# Fitting a nanobody to STN1

How does a binder cover a greasy surface that has charged groups set into it? Burying nonpolar side chains is favorable, but a charge stripped of water generally needs a new partner. This site on the CST complex subunit STN1 of flowering plants poses that problem across strands, helices and loops.

Target sequence: MDASRYAHVKLLAADFLSLAVSSSAHPTISRHGRPIYRAEFVGIVVSRDHRPKLLRFLVDDGSGCVPCVLWLNHDLPSKSSAFASGDDLAASAARDHAGKVHLGVLVRVRGRVTVFRGELQITVKDVLVERDPNAEILHWLQCVKLARDCYDLPLAAAAAWRP

Starting nanobody: QVQLVESGGGLVQPGGSLRLSCAASGIDISDFRLGWYRQAPGKQRELVARSIPSGTTYYADSVKGRFTISRDNDKSTVYLQMNSLKPEDTAVYYCNIFLLNLRTRSVFNSWGQGTQVTVSS

In silico complex, binder last:
Amino acid sequence: MDASRYAHVKLLAADFLSLAVSSSAHPTISRHGRPIYRAEFVGIVVSRDHRPKLLRFLVDDGSGCVPCVLWLNHDLPSKSSAFASGDDLAASAARDHAGKVHLGVLVRVRGRVTVFRGELQITVKDVLVERDPNAEILHWLQCVKLARDCYDLPLAAAAAWRP
Amino acid sequence: QVQLVESGGGLVQPGGSLRLSCAASGIDISDFRLGWYRQAPGKQRELVARSIPSGTTYYADSVKGRFTISRDNDKSTVYLQMNSLKPEDTAVYYCNIFLLNLRTRSVFNSWGQGTQVTVSS
Repeated sequence: MDASRYAHVKLLAADFLSLAVSSSAHPTISRHGRPIYRAEFVGIVVSRDHRPKLLRFLVDDGSGCVPCVLWLNHDLPSKSSAFASGDDLAASAARDHAGKVHLGVLVRVRGRVTVFRGELQITVKDVLVERDPNAEILHWLQCVKLARDCYDLPLAAAAAWRP
Repeated sequence: QVQLVESGGGLVQPGGSLRLSCAASGIDISDFRLGWYRQAPGKQRELVARSIPSGTTYYADSVKGRFTISRDNDKSTVYLQMNSLKPEDTAVYYCNIFLLNLRTRSVFNSWGQGTQVTVSS
């Protein structure tokens, strides 16, 4: 299970929005009893809201809208002094990803599955502009196939499925 | 086989208006996500406007306030009203209709052949 914490689960927005969230103080987010830590989506940017410390946007894949948060506060001086090159790279990467998020752009978004004020969202790690307009449909088909063949199998059968 | 037929393109002066139509004959479009996209020479295809069945609409920043997407479900037709046209709006405009059937996990996705819009003095 350690490697599965870092793998991005390919999801449709509808399936993401229906993930189970435990009601504990440290909510666990799961699909059919399996924890989901990271996810990947492909869709059109249909909303963006640039704030001083973050960029919020919605990705519409035709099944729903995924709330995305891209943090922009990596350049805080006191946090970066001991890790100046690391913080410089993170700040540069965040600005590069934010520059790709425009209304009407087809994007691939990967990040952590998080809950904020009871709402599921993606804390974005990276954004890639998808240059093939068919990438949306291909991602949809991959989501259906992987759910059927991997994600939704019983845990014993899933352990036999090694990528 | 579904055919989408765009019409209403042409040559127009800056500041002018055009109304694009996209006929999806034989299809009930009431549950479809509808979109207009455009592609200028040397550029990637980009979303211009989208309408979802709930009535919510989305617009590219560059066209917001100038363009309006609408639908006539009785005629199975999607429209794009384009006002205050600029040379930057010059492109081939494509109609898209899209339906996800979540019960069957199936997809319908269809594109028109495109209609040219040229904004030039």

Numbering runs sequentially along each chain, not by an antibody scheme. Every structure and outcome here reflects a computed view of the interface, not a laboratory result.

Initially, binder R33 and R105 form salt bridges with target D60 and D15, respectively. The binder's CDR2 loop meets target strand residues I44 and V46, while CDR3 covers target helix residues I137, W140 and V144. Each candidate is built from, and compared with, the baseline: the best design so far.

## The strand surface and the neighboring helix

Together, F32->H, I52->L and Y58->W probably improve binding greatly. Binder L52 rests against target I44 and D60, where isoleucine only grazed D60, and position 58 leaves target V46 for L106 and P133. The nanobody shifts, and its framework D61 pairs with target R131. Position 32 has no lasting contact either way. Better nonpolar coverage may explain the gain, though no single mutation can be credited. All three enter the baseline.

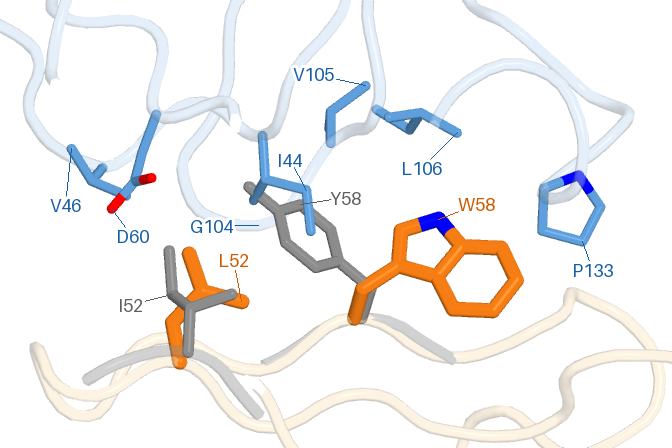
Y58->W and I52->L near target I44, D60, L106 and P133, with the old binder laid onto the new pose, old side chains gray, new ones orange and target residues blue. Throughout, dashed lines are the polar contacts of just the one model drawn; only those that persist from model to model count as bonds in the text.

For the S54->L, T56->V and L100->F variant, binding probably deteriorates sharply. In the baseline, binder S54 and T56 lie by target V46, and binder L100 touches target W140. The candidate cannot be placed reliably, so crowding by the larger side chains is only a guess.

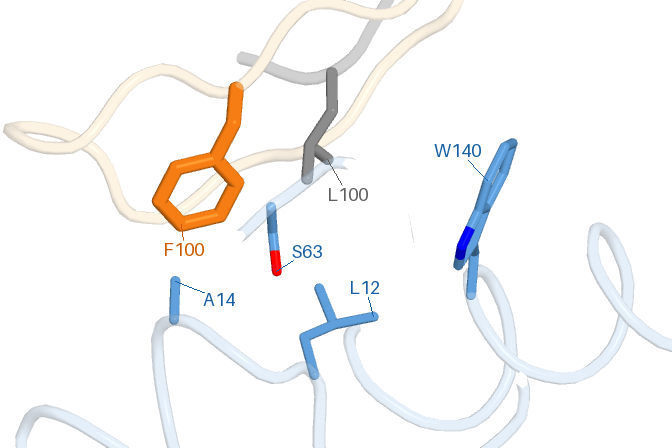
L100->F beside target S63 and W140.

The binder bearing T56->V, W58->Y and F98->L is predicted to perform like the baseline. Its V56 adds target L103, Y58 moves to target G104 and V105, and L98 trades target W140 for E136. These exchanges may cancel out, and the candidate is not adopted.

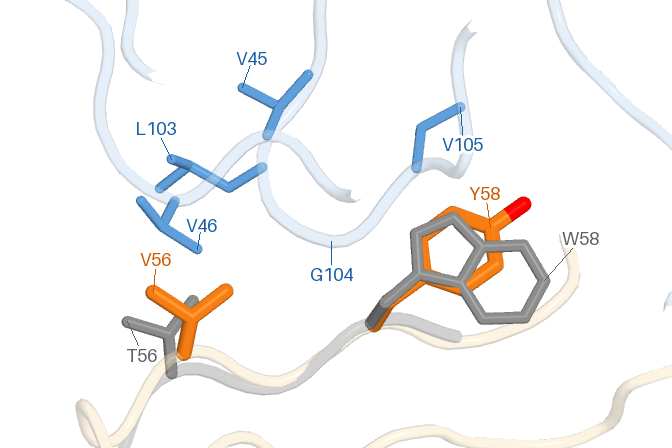
W58->Y and T56->V near target V46, L103, G104 and V105, with the old binder laid onto the new pose.

Carrying W58->F and V107->I, the binder is expected to attach much less firmly. Baseline W58 contacts target L106 and P133, and V107 contacts target W140 and L141. Both mutations preserve nonpolar character, so shape may matter, but there is no dependable pose to show how.

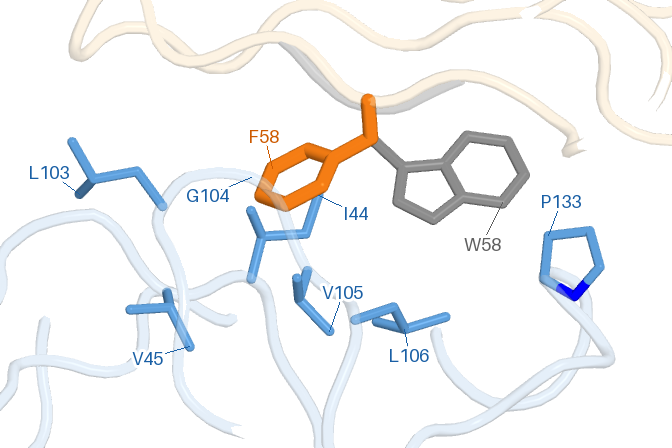
W58->F near target L106 and P133, with the variant laid onto the earlier pose.

Versus the baseline, the T56->V and N109->F candidate is predicted to bind better. Binder V56 keeps target V46 while replacing a hydroxyl with a methyl, and F109 reaches target I137, where asparagine had no stable contact. Either nonpolar match could contribute, and both mutations are kept.

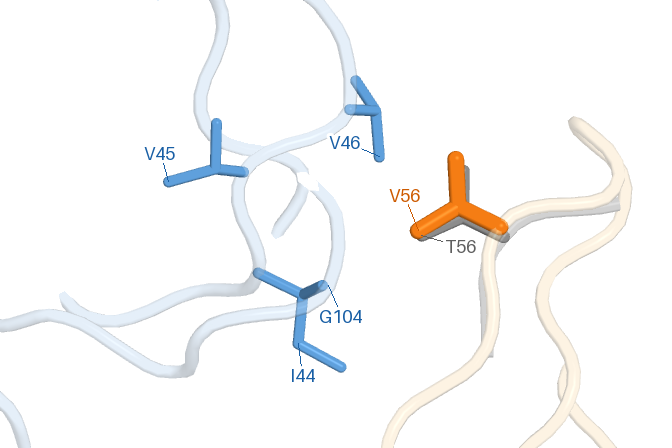
T56->V beside target I44 and V46.

## CDR3 and the edge of the site

The forecast for T57->I, L102->F and V107->L is a large setback. In the baseline, T57 skims target G104, L102 meets target A14 and S63, and V107 meets target W140. Each replacement adds bulk, but without a credible pose the cause remains open.

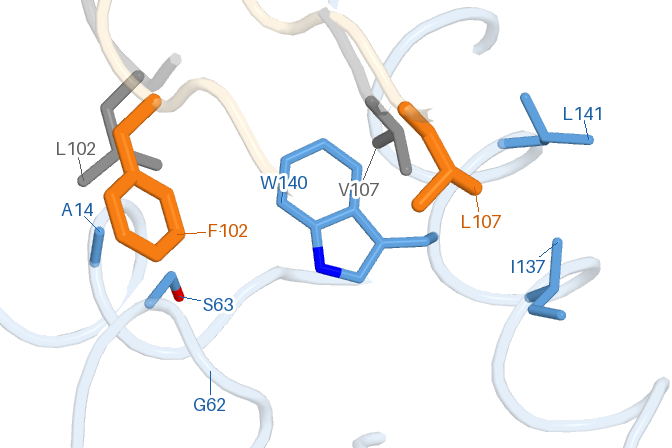
L102->F and V107->L near target A14, S63 and W140.

F98->S with L102->F probably impairs binding severely. Binder F102 adds target L12 and D15, while position 98 keeps target W140 but loses I137. Serine may suit this nonpolar patch poorly, or the new ring may fit badly despite its extra neighbors.

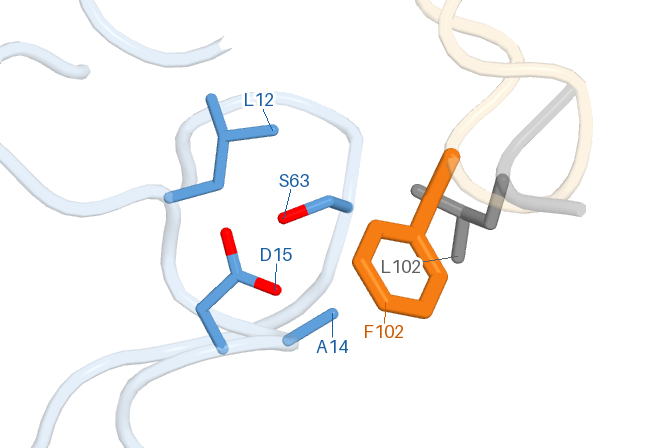
L102->F among target L12, A14, D15 and S63.

For the R105->N variant, binding probably weakens. The binder's arginine pairs with target D15 and lies against V144, whereas asparagine hardly reaches either. This isolated mutation suggests that arginine's charge and length outweigh any repulsion from nearby target R31. The baseline keeps R105.

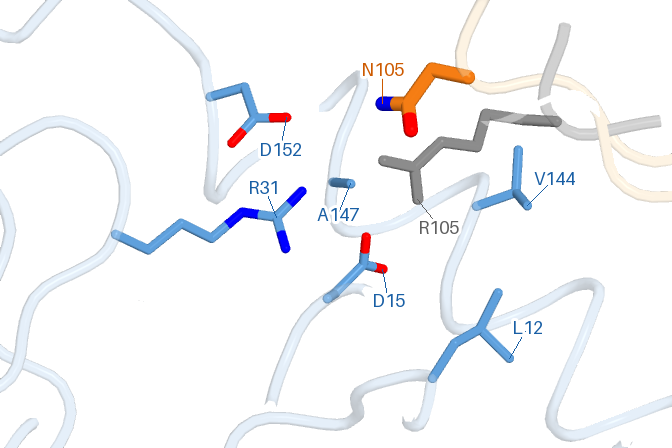
R105->N near target D15, R31 and V144.

## Around target D60, E136 and I137

The binder bearing R33->F and L52->I falls far below the baseline in predicted binding. Baseline R33 forms salt bridges with target D60 and E136 and a hydrogen bond to the D60 backbone, none of which phenylalanine's side chain can supply. However, the leucine against target I44 also changes, and no reliable pose emerges to separate the effects.

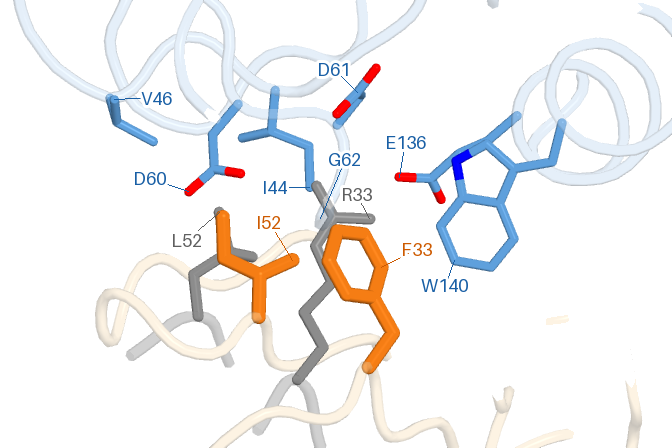
R33->F and L52->I near target I44, D60 and E136.

Carrying R50->L and L100->N, the binder is expected to hold far less firmly. The first mutation removes the charge paired with target E136, and the second puts an amide where leucine touched target S63 and W140. Either could be costly, though the candidate's placement is uncertain.

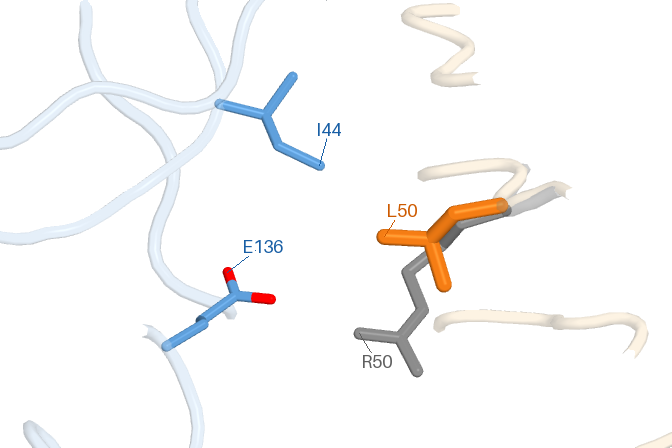
R50->L near target I44 and E136, with the variant laid onto the earlier pose.

Versus the baseline, R33->I with F98->A is modelled to bind about equally well. Position 33 loses its salt bridges but touches target G62 and W140, and A98 retains only target W140. A new hydrogen bond from binder S54 to target D60 may help compensate. Arginine is thus replaceable in this combination, though the baseline stands.

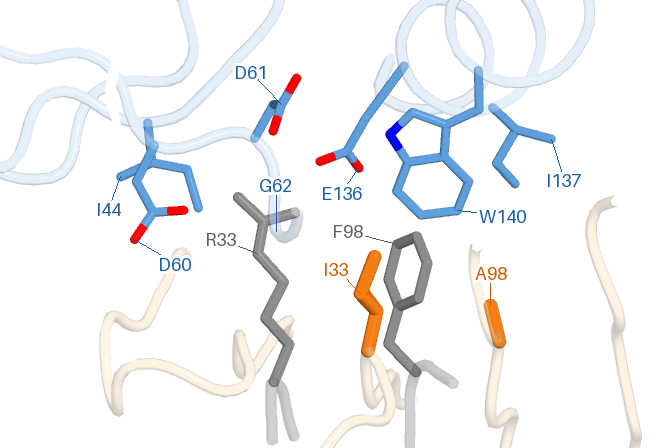
R33->I and F98->A near target D60, G62, E136, I137 and W140.

The prediction for F98->L alone is an improvement. Binder L98 keeps target I137 and releases W140, which binder L102 now reaches, while binder L100 moves from target S63 to G62. Leucine may preserve useful packing while letting its neighbors settle. It joins the baseline.

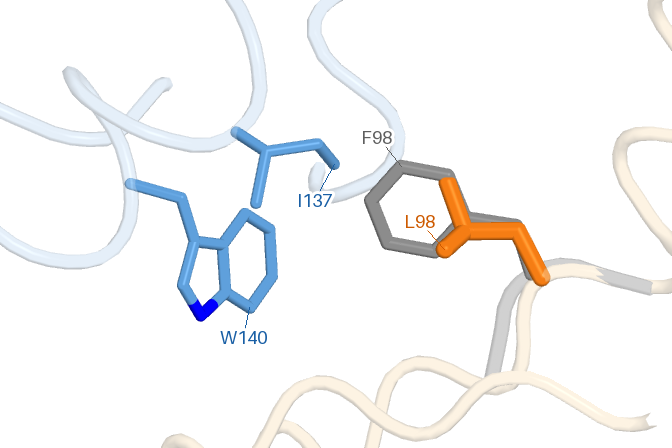
F98->L beside target I137 and W140.

## CDR1 and its neighboring loops

L34->V probably makes no difference to binding. Neither side chain has a persistent contact with the target, consistent with a position that usually faces the nanobody's core. The baseline retains leucine.

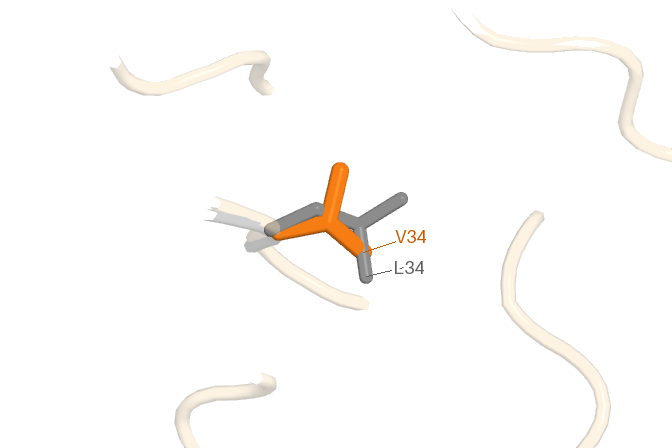
L34->V, with no target residue close enough to draw.

For the R33->T, W58->M and F109->M variant, binding probably deteriorates greatly. In a shifted pose, binder T33 merely brushes target G62, M58 exchanges target P133 for L106, and M109 stays on target I137. Losing the salt bridges of position 33 along with both aromatic side chains may outweigh a new bridge from binder R105 to target D152.

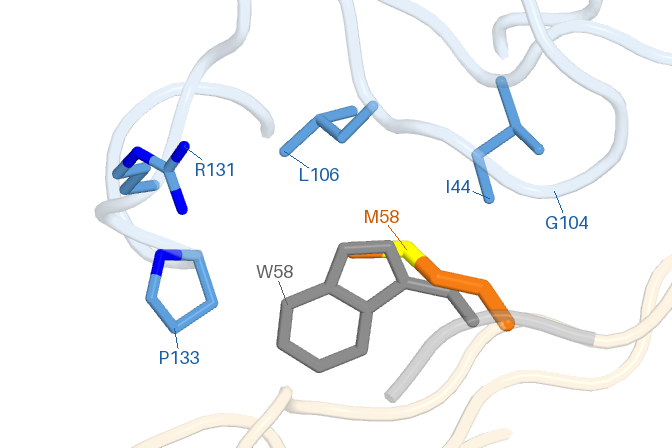
W58->M near target I44, L106 and P133.

The binder bearing R33->K, L100->S and V107->K is predicted to underperform the baseline by a wide margin. No trustworthy pose results. Lysine preserves the charge at 33 but not arginine's hydrogen-bonding geometry, and both L100 and V107, the binder's nonpolar partners for target W140, turn polar, a plausible penalty.

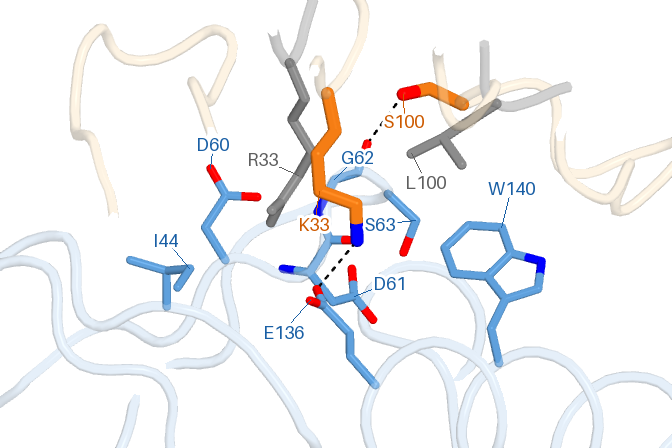
R33->K and L100->S near target D60, G62, E136 and W140.

Carrying R33->V, V56->W and L100->I, the binder is expected to attach much more weakly. Its V33 trades salt bridges for target W140, W56 adds target L103, and I100 swaps target G62 for L12. The pose shifts, parting binder L102 from target S63 and W140, and binder R105 from target V144. Binder S54 again bonds to target D60, so that bond apparently does not guarantee compensation.

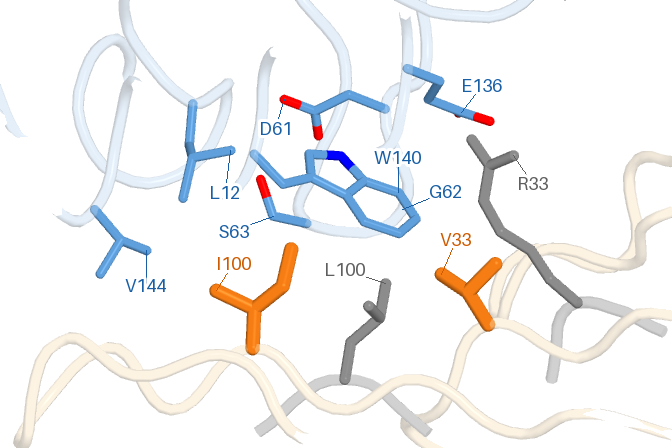
R33->V and L100->I near target L12, G62, E136 and W140.

## Along the CDR3 loop

Versus the baseline, the L99->Q, S106->A and F108->L candidate is predicted to bind better. Of the old residues, only S106 grazes target W140, and none of the new ones steadily touches the target. Binder R105 gains a backbone hydrogen bond to target W140, while binder R33 and F109 lose target G62 and I137, respectively. Direct contacts do not clearly explain the gain, which may reflect loop shape. All three mutations are kept.

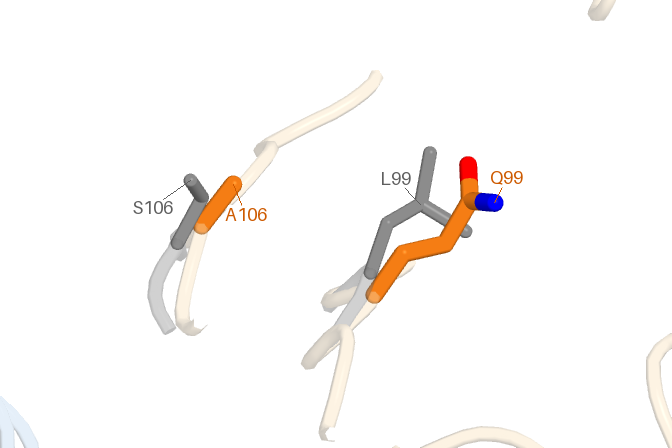
S106->A and L99->Q, with no target residue close enough to draw.

## The whole interface

This last candidate is the best overall, with far better predicted binding than the start and a confidently modelled interface. It carries F32->H, I52->L, T56->V, Y58->W, F98->L, L99->Q, S106->A, F108->L and N109->F.

Final nanobody: QVQLVESGGGLVQPGGSLRLSCAASGIDISDHRLGWYRQAPGKQRELVARSLPSGVTWYADSVKGRFTISRDNDKSTVYLQMNSLKPEDTAVYYCNILQLNLRTRAVLFSWGQGTQVTVSS

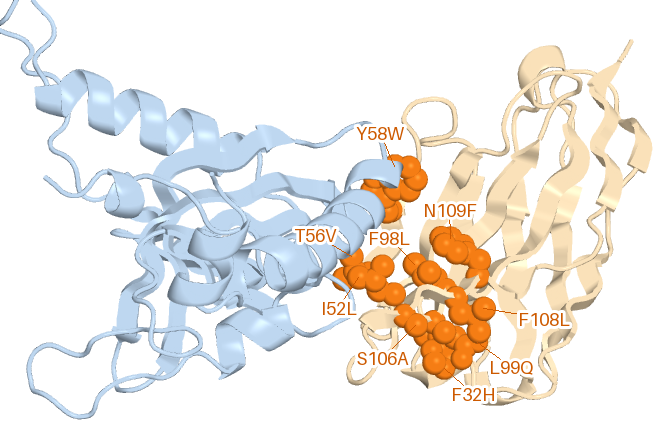
The final complex, with the target pale blue, the binder pale orange and side chains that differ from the start as orange spheres.

The predictions favor closely fitted nonpolar side chains. Binder L52 and V56 cover target I44 and V46, while binder L47 and W58 meet target P133. On the helix, aliphatic binder L98, L100 and V107 cover target I137 and W140, with binder L102 alongside on target S63.

They also favor complementary charges: binder R105 for target D15, binder D61 for target R131, and binder R33 for target D60 and E136, although isoleucine at 33 is tolerated alongside A98. Single mutations support R105 and L98 most directly.

The predictions argue against a short, neutral residue at binder position 105. More tentatively, because these mutations come in groups, they disfavor polar replacements at 98, 100 or 107, larger side chains at 102 or 107, and phenylalanine or methionine in place of W58.